Client: How can a small protein cover greasy side chains while also satisfying the polar backbone of a strand? That is the problem at this site on anthocyanidin 3-O-glucosyltransferase from lamiids.

The target sequence is: MVSHLHIGVLAFPFGTHAAPLLALVRRLSASAPNTRFSFFNSSVSNSSLSNERVSDSYGDIRAYDVWDGTPEGFSGSHFEAVGLFLNASPDNFEKAIGEAEEETGMKICCLVTDAFLWFGGDLAAKRGIPWVPFWTAASCSLSVHVYTDEILNAVGSTG

My starting minibinder, 64 residues long, is: SDYVDFAVKEDDPKVFAFAPPGSSDEDAQVKLLLLIFENPEELRKKLNRKKTSKGGWDFYRVEI

Backbone model:
């Protein structure tokens, strides 16, 4: 019998965050050929990443487009766009995760998320699975709670 | 010597956090993540060196 794992990978679609996370996913997939990776990211960021050479490499990696919470015609600042994204994302990512599970017939057994996705731990806890936040810069191993609190304060977490 | 830091939630042994200082050693990151994917409880049992605790998380360092 073949044992398959399904890993959910949630990207932060701003700046240079998503590319290192996708690079990590490619290395994981090369080392775990029987594992499905569902990569959840905005359509704009996914399109930007696909303009790099995304070979038809063997490995079960599938990208999903998740709405970034930015309304049509948005003209606000970068920080406002990040705030809108973080407010909309828990529901939008949860829906996308469910769609990927239905499409594959396999429950996600671990969530690997950009560390700025404060809700990643809540989504993983709801499913009873491990949560692994990923930092694109190796500046400090203790920064997860500080950044999460600052982002929540900036966007008014009860919006 | 290179190392990988990660955190485990104090109240929920199934919840992990992974913050890789010195992220230049991607092979070590891959090995630790594969252990988490396959058997997170086994990885937790192998930890014998807690670096610190903060905000409900226990932080560990594994030398590589």
């Amino acid at each position: 019998m073949v044992s398959h794992l399904h890993i959910g990978v949630l990207a932060f679609p701003f700046g240079t965050h998503a590319a290192p996370l996708l690079a990590l996913v490619r290395r994981l997939s090369a080392s775990a050929p029987n594992t499905r990776f569902s990569f959840f990211n905005s359509s704009v960021s996914n399109s930007s990443l696909s303009n790099e050479r995304v070979s038809d490499s063997y490995g079960d990696i599938r990208a999903y487009d998740v709405w970034d919470g930015t309304p049509e015609g948005f003209s606000g600042s970068h920080f406002e766009a990040v705030g809108l994204f973080l407010n909309a994302s828990p529901d939008n990512f949860e829906k996308a995760i469910g769609e990927a599970e239905e499409e594959t017939g396999m429950k996600i057994c671990c969530l690997v998320t950009d560390a700025f996705l404060w809700f990643g731990g809540d989504l993983a806890a709801k499913r009873g699975i491990p949560w692994v936040p990923f930092w694109t810069a190796a500046s400090c191993s203790l920064s997860v709670h500080v950044y999460t609190d600052e982002i929540l304060n900036a966007v008014g977490s009860t919006g | 010597s290179d190392y990988v830091d990660f955190a485990v939630k104090e109240d929920d042994p199934k919840v992990f956090a992974f913050a890789p200082p010195g992220s230049s050693d991607e092979d070590a990151q891959v090995k630790l993540l594969l252990l988490i994917f396959e058997n997170p409880e086994e990885l937790r049992k192998k930890l014998n060196r807690k670096k610190t605790s903060k905000g409900g998380w226990d932080f560990y360092r594994v030398e590589i």

Consultant: All structures and binding effects discussed here are computed, not measured. The binder's second strand runs along target W131 to P133, with a backbone hydrogen bond from binder F16 to target W131. Its first helix lays V30, L33, L34 and F37 against a hydrophobic surface around target L28. Residues belong to the binder unless I call them the target's.

Client: What does F18T/Q29F/W57N do?

Consultant: It is predicted to weaken binding. F18 originally rests on target V132, and the variant has no reliable placement. Losing that ring may matter, but the edits are not separated.

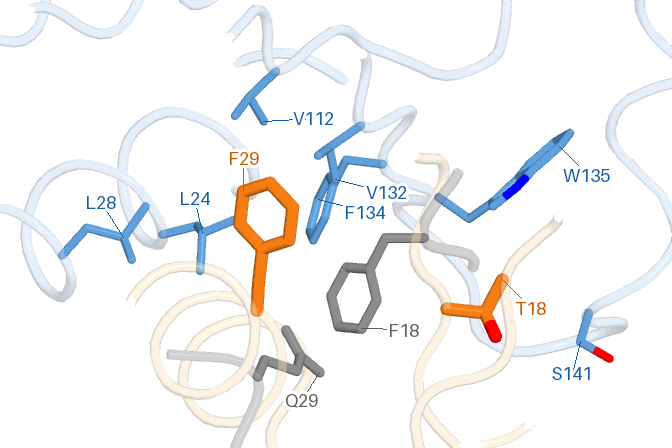
F18T/Q29F overlaid on the earlier pose near target L24, V132 and F134, with old side chains gray, new ones orange and target residues blue. These views use one predicted model apiece and draw its polar contacts as dashes; only those that persist from model to model count as bonds in the text.

Client: And A19P/W57G?

Consultant: Predicted affinity is essentially unchanged. The pose shifts and position 19 loses a faint touch on target C140, while position 57 has no lasting contact either way. The starting design remains the incumbent.

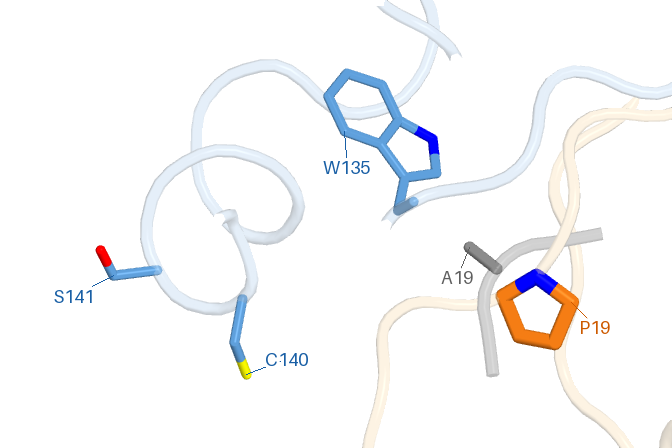
A19P near target W135, C140 and S141.

Client: What about K14E/P21E/E26M?

Consultant: The calculation has no real preference, so the incumbent stays. E26 gives up its salt bridge to target R27, but methionine lies against target L24 and R27, perhaps a compensating exchange. Position 14 stays marginal.

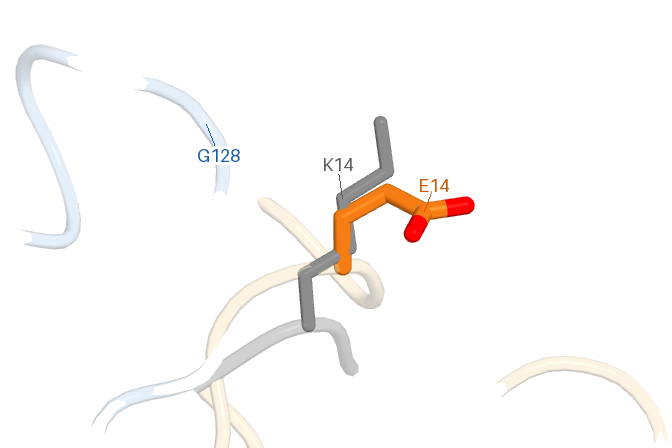
K14E beside target G128.

Client: How does A19S/T52S fare?

Consultant: It is a predicted gain, and both edits carry forward. The pose shifts, with position 19 grazing target W135 instead of C140, while position 52 makes no persistent contact. These light contacts do not explain the gain.

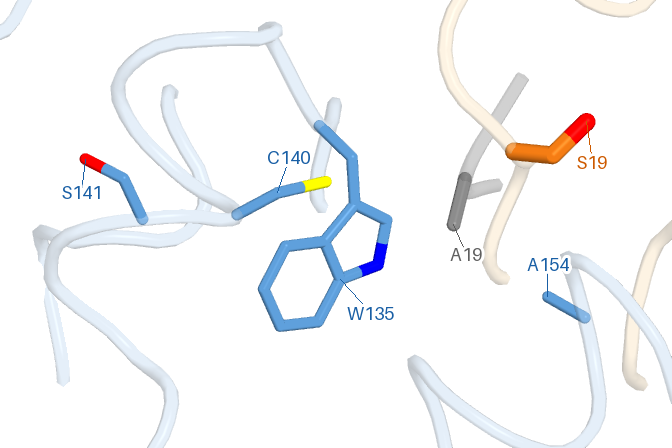
A19S near target W135, C140, S141 and A154.

Client: What follows from K14V/V15I/E26D?

Consultant: A large predicted loss, with no dependable pose. In the incumbent, K14 hydrogen-bonds to the backbone of target G128 and W131, V15 leans on target W131, and E26 pairs with target R27. All three positions change, so the cause is unresolved.

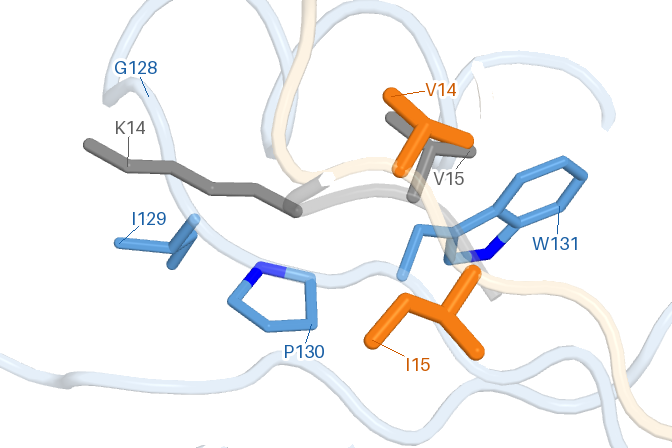
K14V/V15I beside target G128 to W131.

Client: And K14N/K54A?

Consultant: This is expected to enhance affinity greatly, and becomes the incumbent. N14 keeps the contact with target P130 and the backbone bond to target W131, but releases target G128 and I129. V15 now reaches target P133. A shorter, neutral side chain may suit this approach to the strand, though K54A, away from the interface, could contribute.

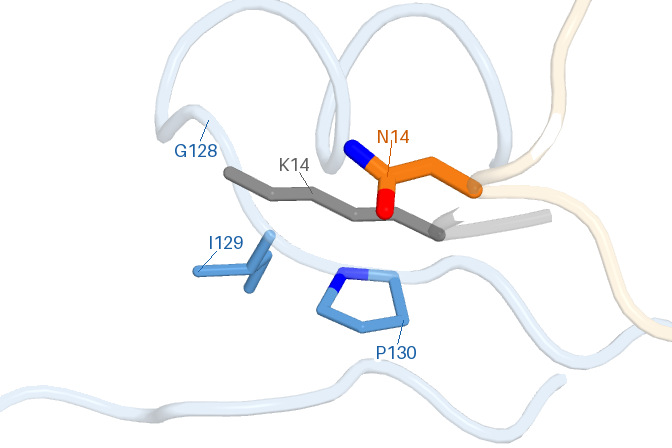
K14N beside target G128, I129 and P130.

Client: What happens with F18W/F37D?

Consultant: It is predicted to destabilize the complex severely, leaving no convincing placement. In the incumbent, F18 lies against target V132 and F134 and forms backbone bonds with target P133 and W135. Binder F37 nestles among target I7, L28, F37, C110 and V112. Burying aspartate there is probably costly, and tryptophan at 18 may add crowding.

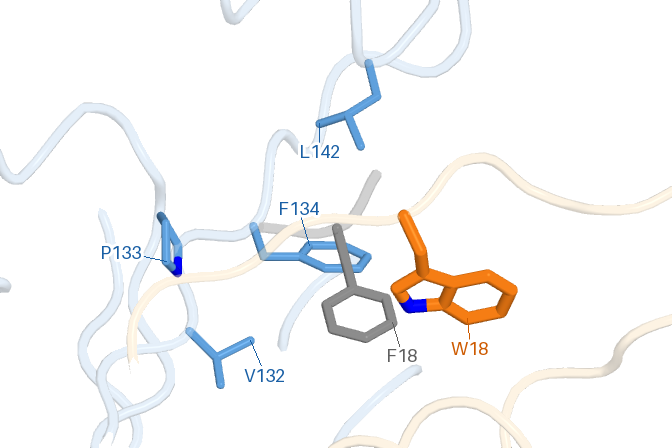
F18W overlaid on the earlier pose near target V132, P133 and F134.

Client: How about S19V/P20L/Q29N?

Consultant: The calculation strongly disfavors it. The binder shifts, taking position 19 from target L142 to target I151 and V155. Where P20 rested on target F134 and T136, L20 only skims target W135. V15 and F18 also lose packing, which suggests a less well seated strand.

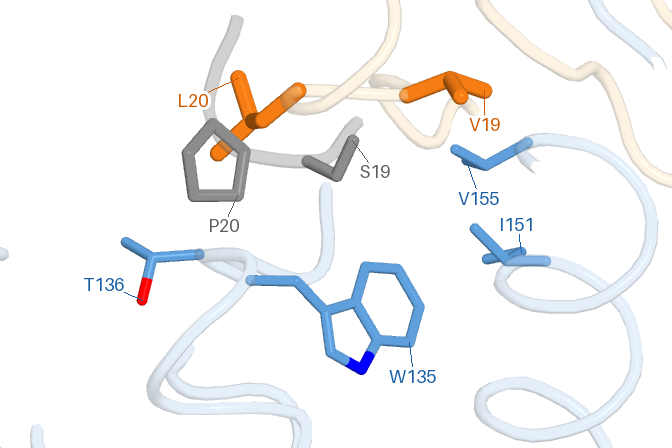
S19V/P20L near target W135, T136, I151 and V155, with the old binder overlaid on the new pose.

Client: What does F16W/S19E give?

Consultant: Much weaker predicted binding. W16 keeps the backbone bond to target W131 but loses phenylalanine's contact with target P130. E19 touches target S141 as well as L142, while F18 loses its bond to target P133 and its packing against target F134. The strand pairing appears to loosen.

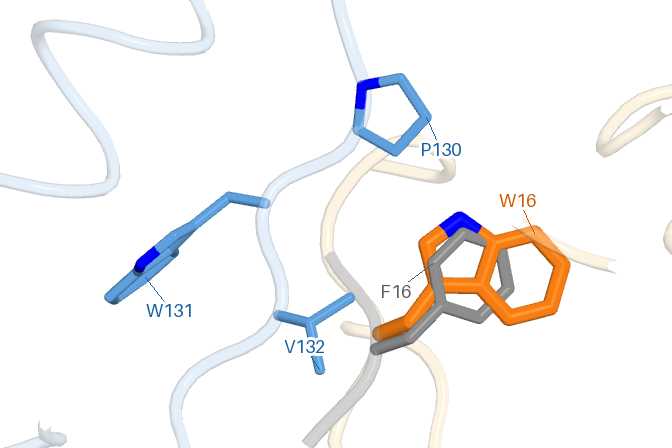
F16W beside target P130, W131 and V132.

Client: And F6E/V15A/F18Y?

Consultant: Affinity is expected to fall sharply. The smaller A15 retains target W131 but no longer reaches target P133. Y18 exchanges target V132 for L24 and loses the backbone bond to target W135, possibly moving to accommodate its hydroxyl. Position 6 had little contact to lose.

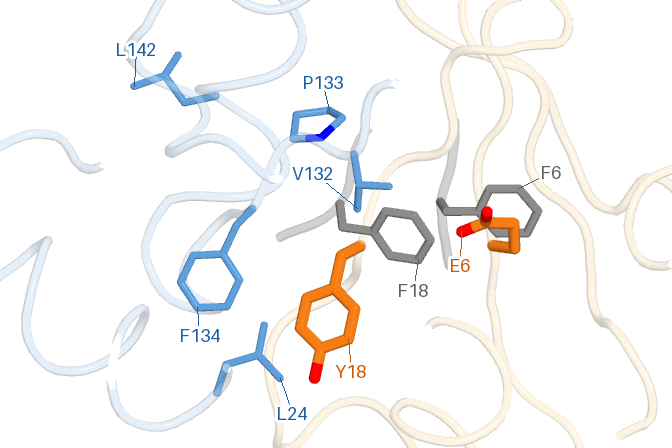
F18Y/F6E with target L24, V132, F134 and L142.

Client: What is the outcome for F16L/G55H?

Consultant: It is heavily disfavored by the calculation, and its placement is uncertain. Leucine may not reproduce the fit of the flat F16 ring against target P130. However, G55, which brushes target E150, changes too, and its loop may depend on glycine's flexibility.

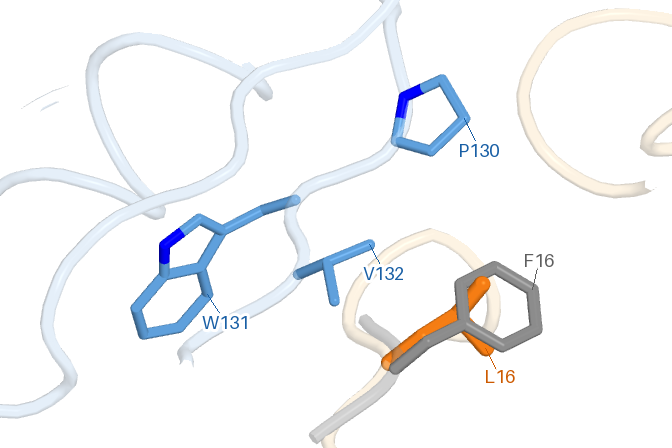
F16L near target P130, W131 and V132.

Client: And F16V/G55S, at the same positions?

Consultant: Again a large predicted loss without a trustworthy pose. Valine generally suits strands, but offers less surface to target P130 than phenylalanine. That hints at an aromatic preference, although this trial also changes G55.

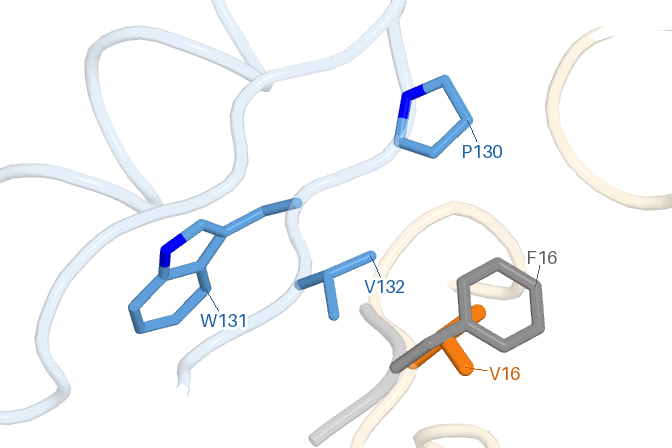
F16V near target P130, W131 and V132.

Client: What about I36M/F37H?

Consultant: It is predicted to weaken binding greatly, and no clear pose emerges. I36 only grazes target P130 and V132, whereas F37 occupies the hydrophobic pocket. Histidine's smaller, more polar ring is the likelier cause, though it is not isolated.

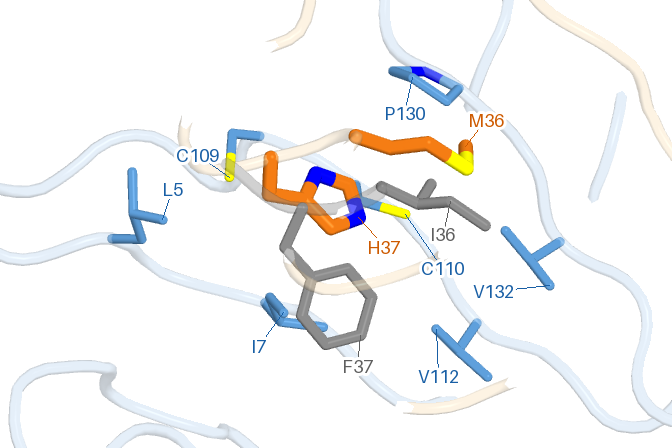
F37H/I36M among target I7, C110, V112, P130 and V132.

Client: How does F16W/S19E/P20L compare?

Consultant: It is predicted to strengthen binding, and all three edits enter the incumbent. Binder P20 touched target F134 and T136; L20 lies against target P20, L24 and F134 and forms backbone bonds with target W135 and A137. Unlike proline, leucine has a backbone NH to donate, which plausibly extends the pairing. Only P20L separates this from the F16W/S19E trial, so it earns the credit here. Its loss alongside S19V/Q29N shows that context matters.

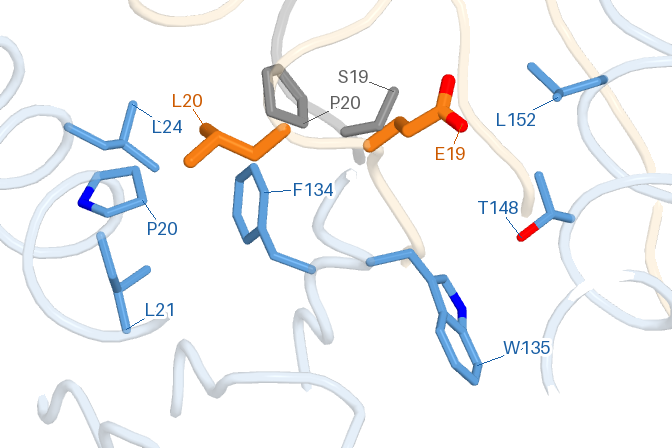
P20L/S19E near target P20, L24, F134 and W135.

Client: What comes of N14K/V15G/R61E?

Consultant: The complex is predicted to be far less stable. The pose shifts, position 14 loses its backbone bond to target W131, and G15 gives up valine's contacts with target W131 and P133. F18 loses contacts too. Glycine may fray the strand, though restoring lysine at 14 could also hurt.

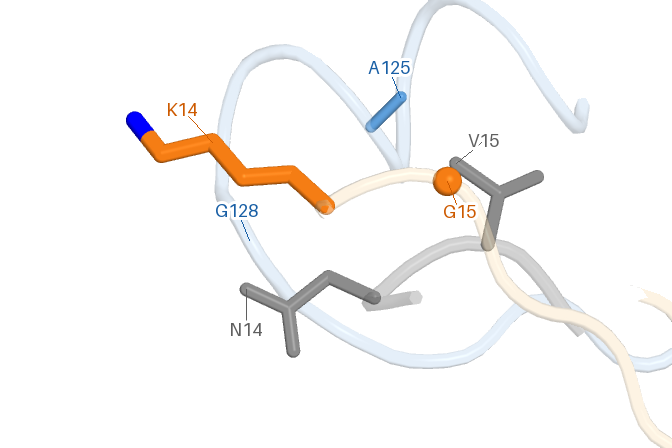
N14K/V15G near target A125 and G128, with the old binder overlaid on the new pose.

Client: And D25Q/L32F/K50P?

Consultant: Expected affinity stays about level, so the incumbent stands. The pose moves, but none of these positions consistently touches the target before or after.

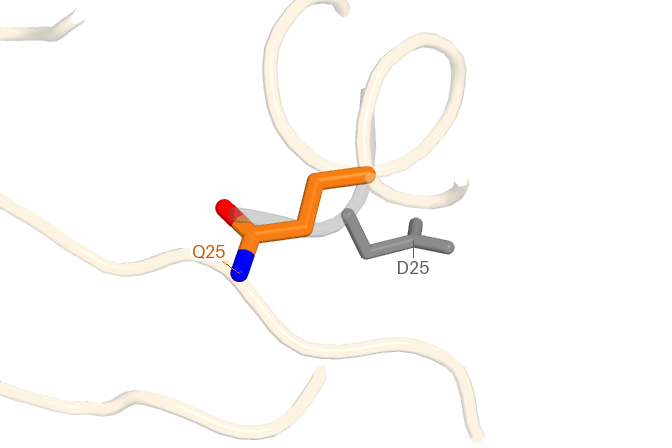
D25Q, with no target residue close enough to show.

Client: What does F18I/E38Y/G55D do?

Consultant: It is expected to reduce affinity substantially. Y38 gains packing against target L5 and A32 and a hydrogen bond to target T35. In the shifted pose, however, I18 keeps only target V132, losing target F134 and the backbone bonds. The new helix contacts apparently cannot offset the losses along the strand.

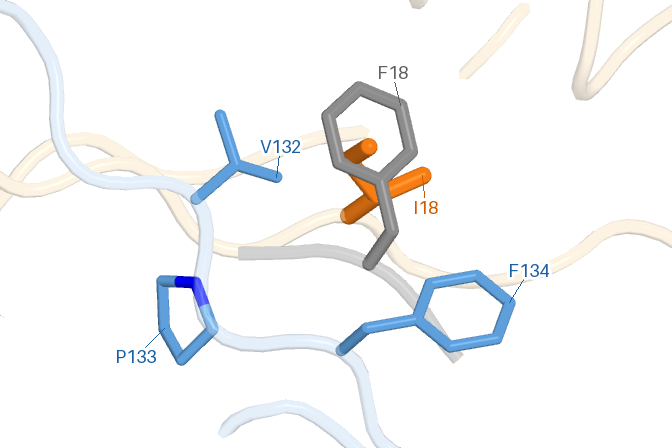
F18I beside target V132, P133 and F134.

Client: And W16F/G55K/F59Y?

Consultant: The calculation rates it about even, and the incumbent is kept. As the pose shifts, F16 regains target P130, while Y59 loses the contact with target A154, so the effects may cancel. Glycine at 55 is dispensable here, which points more toward position 16 in the earlier leucine and valine trials.

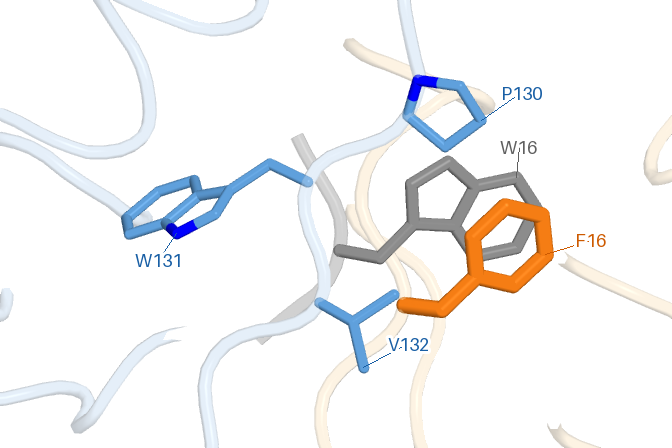
W16F beside target P130, W131 and V132.

Client: Which design is best overall?

Consultant: The one carrying K14N/F16W/A19E/P20L/T52S relative to the start. It has a confidently modelled interface and is predicted to bind far better.

Its sequence is: SDYVDFAVKEDDPNVWAFELPGSSDEDAQVKLLLLIFENPEELRKKLNRKKSSAGGWDFYRVEI

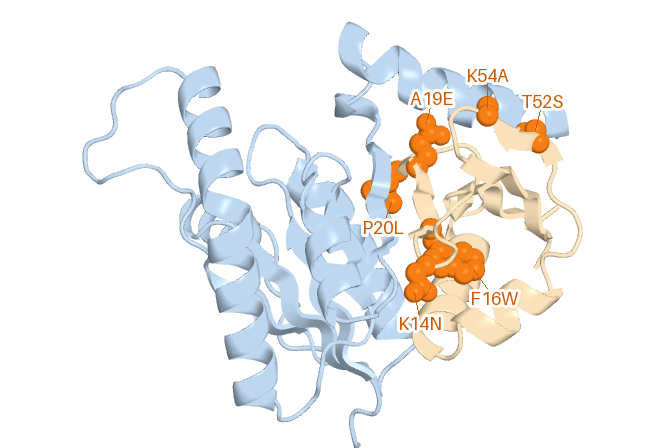
The final complex, with the target pale blue, the binder pale orange and side chains changed from the start as orange spheres.

Client: So what does this target want from a binder?

Consultant: The predictions favor a strand whose backbone pairs with target W131 through A137, supported by a hydrophobic helix. Along that stretch, they favor asparagine at 14, valine at 15, an aromatic ring at 16 and phenylalanine at 18. Leucine at 20 offers both packing and backbone bonds, at least alongside W16 and E19. On the helix, nonpolar V30, L33 and L34 cover target L28, though they are never varied, and F37 fills the neighboring pocket.

The calculation disfavors designs that shrink 15, make 16 aliphatic, replace F18, or put a polar or charged residue at 37. Those edits all come with others, so each warning is an inference. Together they suggest avoiding changes that unseat the paired strand, even when they add contacts elsewhere.